A binder for this DUF222 domain-containing protein from Streptosporangiales faces a mixed chemical problem. The site is mostly helical, with leucine, isoleucine and alanine lying among arginine, glutamine and asparagine. Nonpolar surface has to be covered without leaving nearby polar groups stranded.

Target sequence: MTYAELHALVEAADQNARRVVAQAALLLDLRGRQLSALRNTYPAWDIGHQGDPSGVLWWIAELRQPVTPELVAAGVSRMIRREDAIALAATLAWQTALLHTVRPVL

Starting minibinder, 88 residues: NKKKKKKRKILEVFTKIFQVIDENDGKIDLDEVSDLLDELEERVKELDDPDLYIVVIQLKNMAENGEEEKAIDFLYFLAEPVKEQVIQ

Computed backbone of the complex, before any changes:
Amino acid sequence: MTYAELHALVEAADQNARRVVAQAALLLDLRGRQLSALRNTYPAWDIGHQGDPSGVLWWIAELRQPVTPELVAAGVSRMIRREDAIALAATLAWQTALLHTVRPVL
Amino acid sequence: NKKKKKKRKILEVFTKIFQVIDENDGKIDLDEVSDLLDELEERVKELDDPDLYIVVIQLKNMAENGEEEKAIDFLYFLAEPVKEQVIQ
Repeated sequence: MTYAELHALVEAADQNARRVVAQAALLLDLRGRQLSALRNTYPAWDIGHQGDPSGVLWWIAELRQPVTPELVAAGVSRMIRREDAIALAATLAWQTALLHTVRPVL
Repeated sequence: NKKKKKKRKILEVFTKIFQVIDENDGKIDLDEVSDLLDELEERVKELDDPDLYIVVIQLKNMAENGEEEKAIDFLYFLAEPVKEQVIQ
């Protein structure tokens, strides 16, 4: 292996590392926009991410108000956790509809 | 294969919607977009993915209610996962 060949390998490795960093930054930006969209759409929920040691990114939502017995009976959850952003959005849609249909017992 | 073909049709509908929005200076012209949103709903129904279907209904409601920024956000929110599934 010549010195010129060694320099070419180092330059190729450096280019690949820059590409990987750029791809990671784009992915983080996309996930941030998705999270912002969910938070703006479903403000009754505290929405966030949670990574686990296996590398799975969890999408989580916690109801901002107390979960009363009436809400439990209607099927409202205190905490929602999904591996998929679309699945969380779908769950939040019908959970929020349940919140809007529940009336306090006087 | 059947699912991949159906997802490709859905991605084609998203592409048309984004083209219409781009041609309208980044805004939703409901007259032009409404038929495409109906087509999106039909293609997603054929996929038999109830979560995606529910969120497409939310997207249509946002657009019809004039919540333009939320609707555009949800277009991107939905299109990227579908694109990834088609490419893989």

All structures and outcomes here are computed, and no measurement has confirmed which way any change moves binding. Each step alters the incumbent, the best binder so far, and is compared with it.

## Step 1: Position 8

Arg8, in the binder's first helix, has no steady contact with the target. What does R8I do?

Prediction: The variant ranks worse and cannot be placed on the target with confidence. Contacts do not explain this, though an exposed isoleucine may suit the binder poorly.

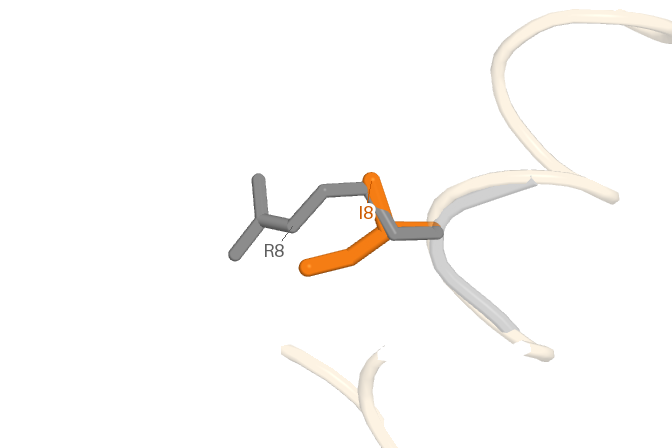
R8I overlaid on the incumbent's pose, with the old side chain gray, the new one orange, and no target residue (otherwise blue) near enough to show. In every panel, a dashed line is a polar contact in that particular model; the text follows the consensus of the predictions, so the two can differ.

## Step 2: Position 80

Glu80, in the binder's fourth helix, rests against target Leu30. How does the shorter acid of E80D fare?

Prediction: It is superior by the score and becomes the incumbent. Asp80 still meets Leu30, so the gain has no obvious source, though a shorter side chain has less freedom to lose.

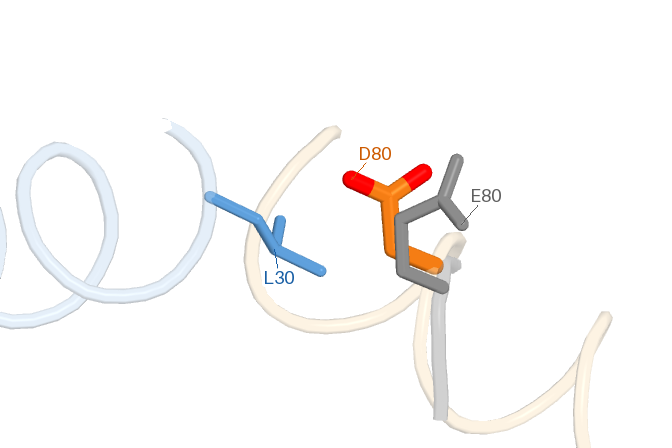
E80D beside target Leu30.

## Step 3: Position 9

Lys9, in the binder's first helix, makes no lasting target contact. Does K9A matter?

Prediction: The ranking is about level, and the incumbent stays. Ala9 is likewise outside the interface.

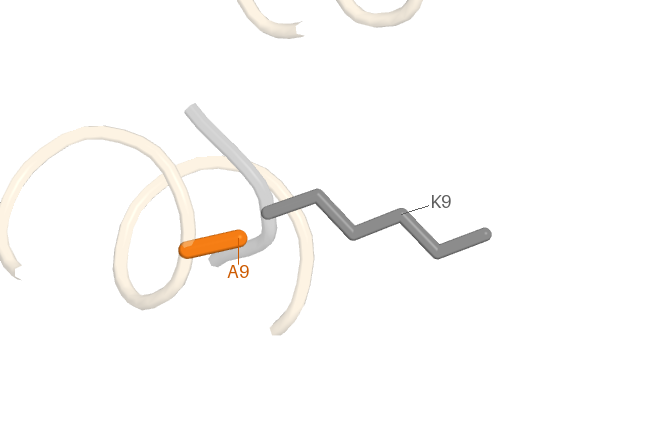
K9A, with no target residue in range.

## Step 4: Positions 51 and 80

Asp51, in the binder's third helix, lies on target Ala87 and Ala90, and Asp80 on target Leu30. What if D51N and D80N neutralize both?

Prediction: The pair is expected to weaken binding. Both asparagines keep those contacts, but the pose shifts: binder Asp73 gains target Ala37, while binder Leu52 leaves target Ile86. Lost charge may matter, but neither change can be singled out.

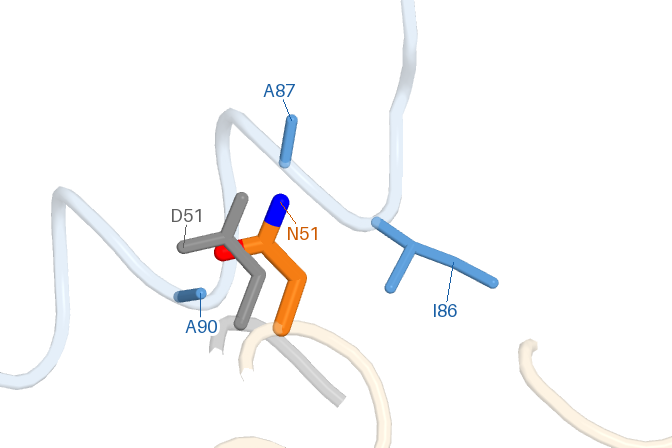
D51N near target Ile86, Ala87 and Ala90.

## Step 5: Positions 54 and 55

Binder Ile54 touches target Ala90, and Val55 covers target Ala89 and Ala90. What follows from trimming both with I54V and V55A?

Prediction: The variant is inferior by the score. Val54 keeps Ala90 and binder Phe77 gains target Ala37, but Ala55 only grazes target Ile86. The smaller pair probably leaves this flat alanine patch poorly covered.

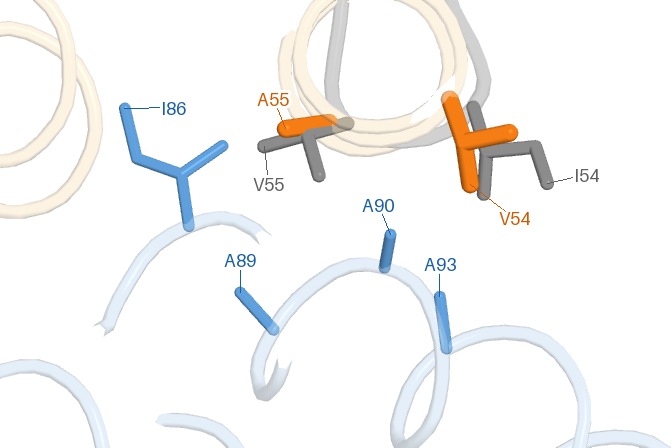
I54V and V55A facing target Ile86, Ala89, Ala90 and Ala93.

## Step 6: Positions 51 and 62

Binder Asp51 sits on target Ala87 and Ala90, while Met62, further along the same helix, meets target Thr41. How do D51S and M62I fare together?

Prediction: They rank far worse, with no reliable pose. Serine shortens one side chain and isoleucine branches the other close to the backbone; either could be responsible.

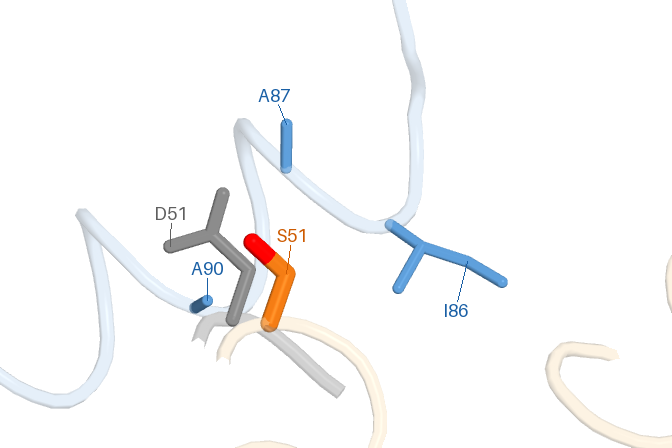
D51S near target Ile86, Ala87 and Ala90.

## Step 7: Positions 58, 73 and 81

Binder Gln58 touches target Ala93, Asp73 grazes target Ala37 and Asn40, and Pro81 lies on target Ile86. What comes of Q58T, D73E and P81S?

Prediction: The trio is predicted to strengthen binding and is carried forward. Thr58 only brushes target Tyr42 and Ala93, but the longer Glu73 settles on Ala37 and hydrogen-bonds to Asn40. Ser81 keeps Ile86 and hydrogen-bonds to target Gln34.

Binder Glu84 also bonds to Gln34 and forms a salt bridge with target Arg31, while binder Phe77 trades Ile86 for Ala37. New polar partners and the removal of a helix-straining proline may both help, but no change is isolated.

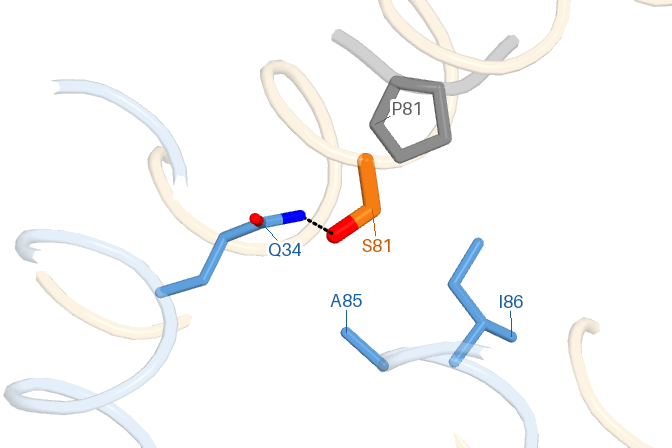
P81S among target Gln34, Ala85 and Ile86.

## Step 8: Position 52

Binder Leu52 leans on target Ile86. How does the aromatic ring of L52F compare?

Prediction: It ranks better, giving a new incumbent. Phe52 stays on Ile86, and binder Ile87 now reaches target Gln23 and Leu26. The broader side chain may seat the whole binder more snugly.

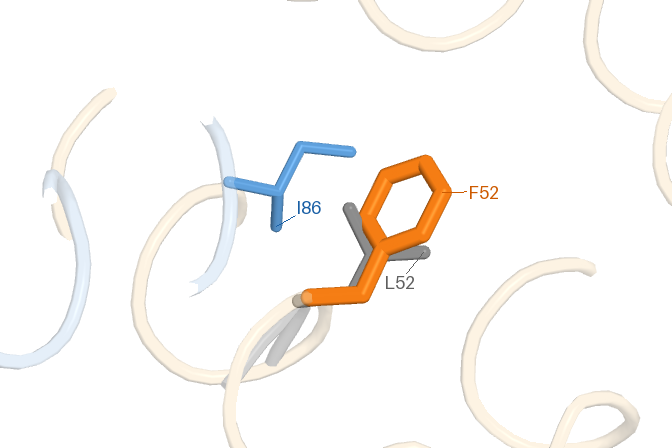
L52F against target Ile86.

## Step 9: Position 81

Binder Ser81 hydrogen-bonds to target Gln34 and touches target Ile86. What does the nonpolar S81L do here?

Prediction: The variant is expected to be a far weaker binder. Leu81 contacts target Gln34, Ala85 and Ile86, and binder Met62 gains target Thr41. However, Gln34 loses its hydrogen bonds from binder positions 81 and 84, and binder Ile87 leaves target Gln23 and Leu26. Leucine probably crowds a spot suited to a small polar group.

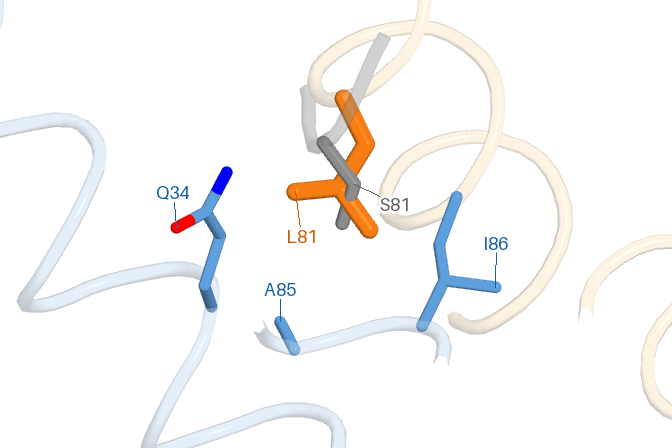
S81L among target Gln34, Ala85 and Ile86.

## Step 10: Positions 52 and 84

Binder Phe52 rests on target Ile86, and Glu84 pairs with target Arg31 and Gln34. What happens with F52W and E84Y?

Prediction: The pair is superior by the score and becomes the incumbent. Trp52 keeps Ile86, which binder Val55 and Phe77 now also touch. Tyr84 gives up the polar bonds to lie across target Leu27 and Leu30, and binder Lys83 joins it on Leu30. Together, the changes plausibly bury more nonpolar surface.

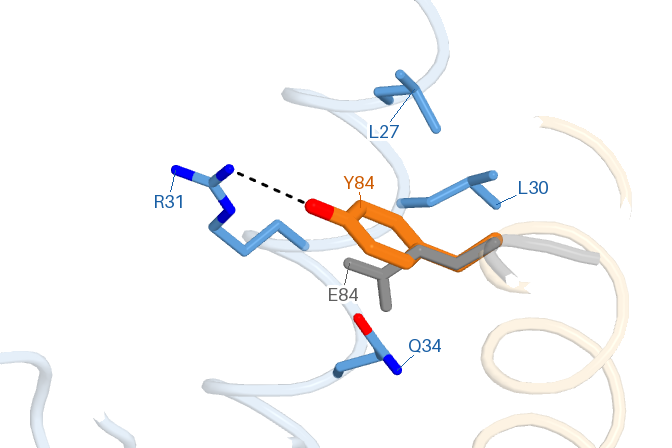
E84Y with target Leu27, Leu30, Arg31 and Gln34.

## Step 11: Position 62

Binder Met62 now only skims target Thr41. What is the effect of M62L?

Prediction: It ranks far worse. Leu62 has no steady target contact, binder Lys83 moves away from target Leu30 and Arg33, and binder Ile87 loses target Gln23. So faint an original contact hardly explains this; flexible, unbranched methionine may support the binder's own packing.

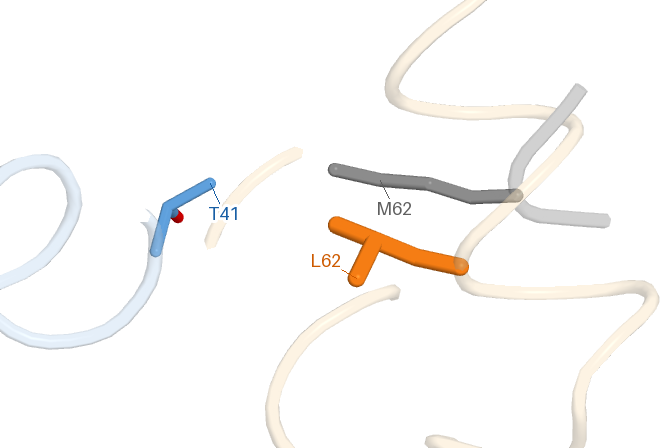
M62L near target Thr41.

## Step 12: Position 55

Binder Val55 covers target Ile86, Ala89 and Ala90. How does the larger V55L fare?

Prediction: It is predicted to weaken binding. Leu55 keeps all three partners, and binder Ile54 gains target Ala93 and Trp94. Yet binder Asp51 parts from target Arg82 and Ala87, and binder Lys83 from target Leu30. The added bulk may tilt the binder.

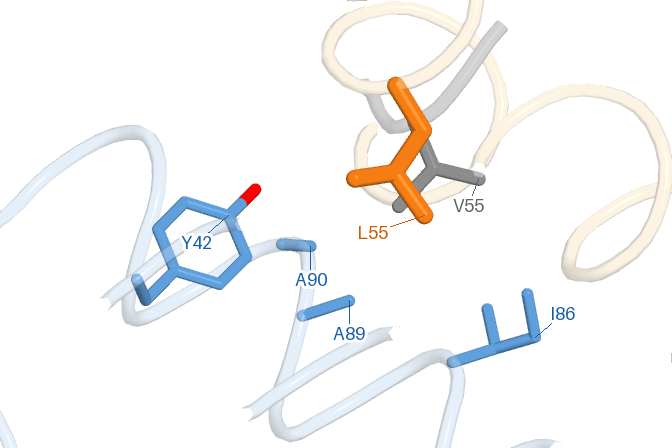
V55L with target Tyr42, Ile86, Ala89 and Ala90.

## Step 13: Position 51

Binder Asp51 forms a salt bridge with target Arg82 and touches target Ile86, Ala87 and Ala90. What does D51S do alone?

Prediction: The two designs rank about equally, so Asp51 stays. Ser51 keeps only Ile86, suggesting that the salt bridge adds little net benefit. This casts suspicion on M62I in step 6, although the incumbent then was different.

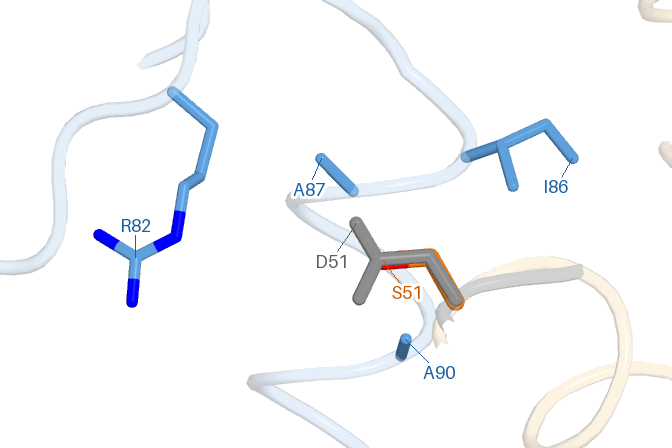
D51S with target Arg82, Ile86, Ala87 and Ala90.

## Step 14: Position 52

Binder Trp52 lies against target Ile86. What happens when W52A removes its rings?

Prediction: The variant is inferior by the score. Ala52 scarcely reaches Ile86 and binder Val55 loses it, although binder Phe74 gains target Tyr42. As in step 8, covering Ile86 seems to call for bulk here.

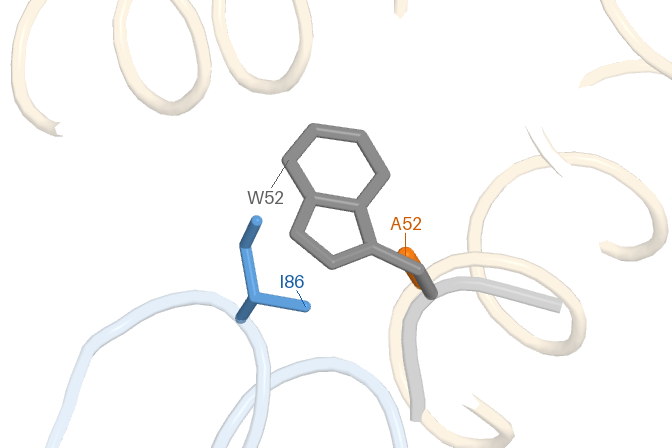
W52A beside target Ile86.

## Step 15: Position 30

The binder's own Leu30, in its second helix, has no steady target contact. Does L30F make a difference?

Prediction: The ranking is essentially unchanged, and the incumbent remains. Phe30 also stays clear of the target.

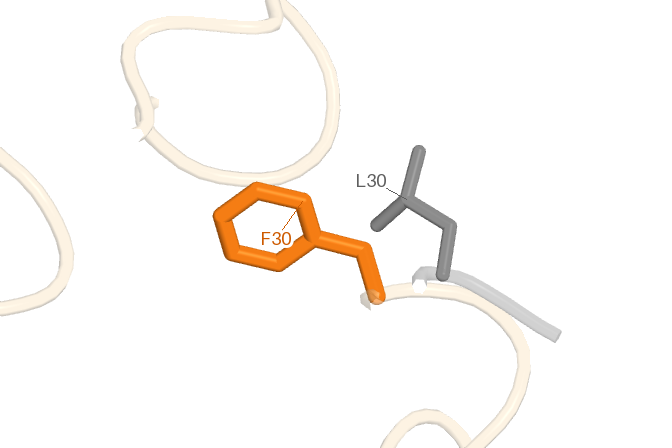
L30F, with no target residue close enough to draw.

## Step 16: Positions 77, 81 and 87

Binder Phe77 nestles among target Gln34, Ala37, Leu38, Ala85, Ile86 and Ala89, while Ser81 bonds to Gln34 and touches Ile86. Binder Ile87 rests on target Gln23, Leu26 and Leu27, its backbone hydrogen-bonded to Gln23. What do F77Q, S81Q and I87T do?

Prediction: They are expected to weaken binding greatly, and no dependable pose emerges. Two nonpolar contacts turn polar and a small residue grows, so the cause cannot be narrowed to one.

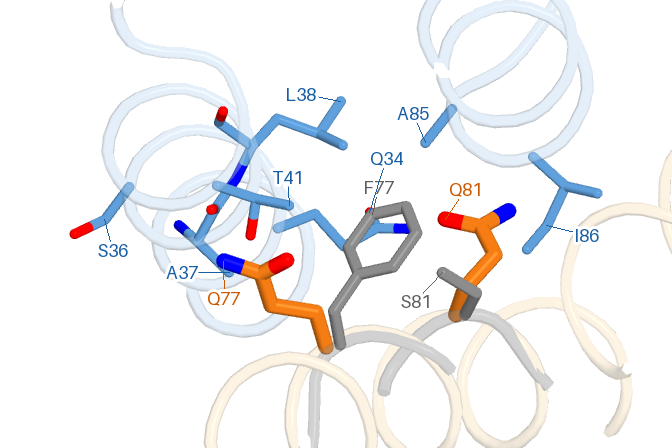
F77Q and S81Q overlaid on the incumbent's pose, near target Gln34, Ala37, Leu38, Ala85 and Ile86.

## Step 17: Positions 3, 84 and 87

Binder Lys3 has no steady target contact, Tyr84 covers target Leu27 and Leu30, and Ile87 meets target Gln23, Leu26 and Leu27. How do K3R, Y84E and I87N fare?

Prediction: The variant ranks far worse, and its placement is uncertain. Two polar replacements probably leave the target's leucines uncovered, though the three changes cannot be separated here.

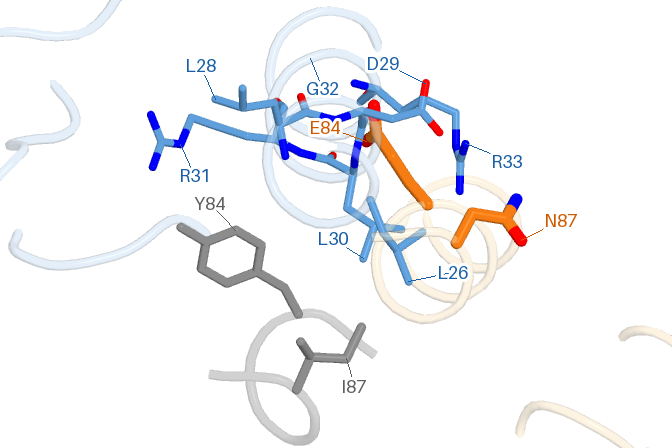
Y84E and I87N overlaid on the incumbent's pose, near target Leu26, Leu30, Arg31 and Arg33.

## Step 18: Position 84

Binder Tyr84 spans target Leu27 and Leu30. What does Y84E do by itself?

Prediction: It is far inferior by the score, with no trustworthy pose, so this change alone could account for step 17. Yet glutamate served here while position 52 held leucine or phenylalanine. Trp52 may therefore favor a seating that depends on Tyr84.

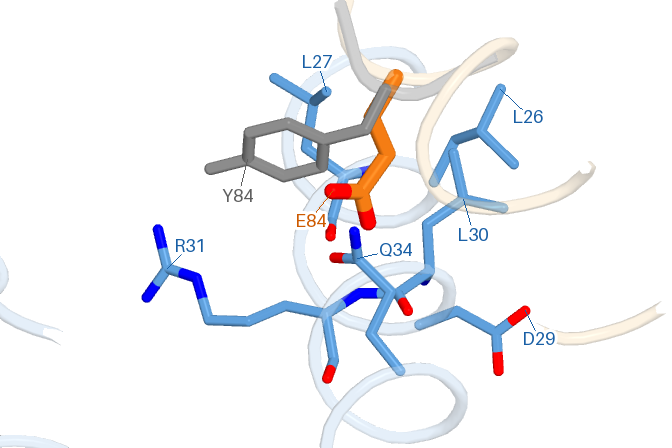
Y84E overlaid on the incumbent's pose, near target Leu27, Leu30, Arg31 and Gln34.

## The final design

The best design comes from step 10 and carries L52W, Q58T, D73E, E80D, P81S and E84Y. It ranks far better than the start, and its interface is predicted with confidence.

Final sequence: NKKKKKKRKILEVFTKIFQVIDENDGKIDLDEVSDLLDELEERVKELDDPDWYIVVITLKNMAENGEEEKAIEFLYFLADSVKYQVIQ

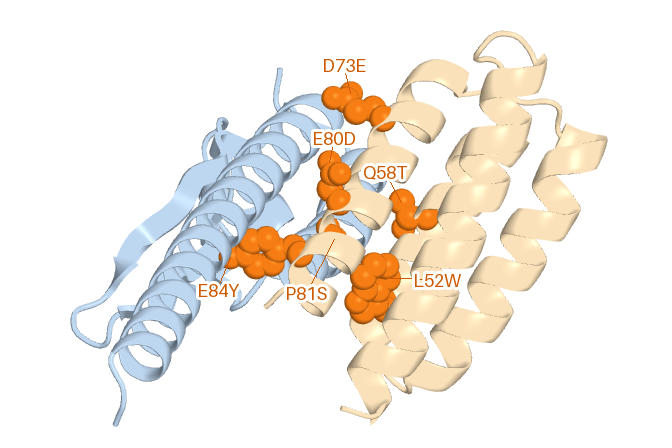
The final complex, with the target pale blue, the binder pale orange and the side chains that differ from the start as orange spheres.

## What this target wants

The predictions favor nonpolar coverage from the binder's third and fourth helices. On the third, they favor an aromatic residue at 52 against target Ile86, and valine at 55 beside Ile54 over the target's alanines. On the fourth, Tyr84 and Ile87 cover the target's leucines, while Phe77 fills the hollow by target Leu38 and Ile86. Of those three, only Tyr84 is tested alone, and Trp52 is best kept together with it.

Around this core, the predictions favor well-fitted polar groups: a small hydrogen-bonding residue at 81 for target Gln34, and aspartate at 80, which ends up paired with target Arg33. Glu73 reaches target Asn40, though its own contribution is untested, and the salt bridge from binder Asp51 appears optional.

The predictions argue against extra bulk at 55 or 81, trimming 52 or the 54–55 pair, an acid at 84 alongside Trp52, and branched replacements for Met62, however faint its contact with the target.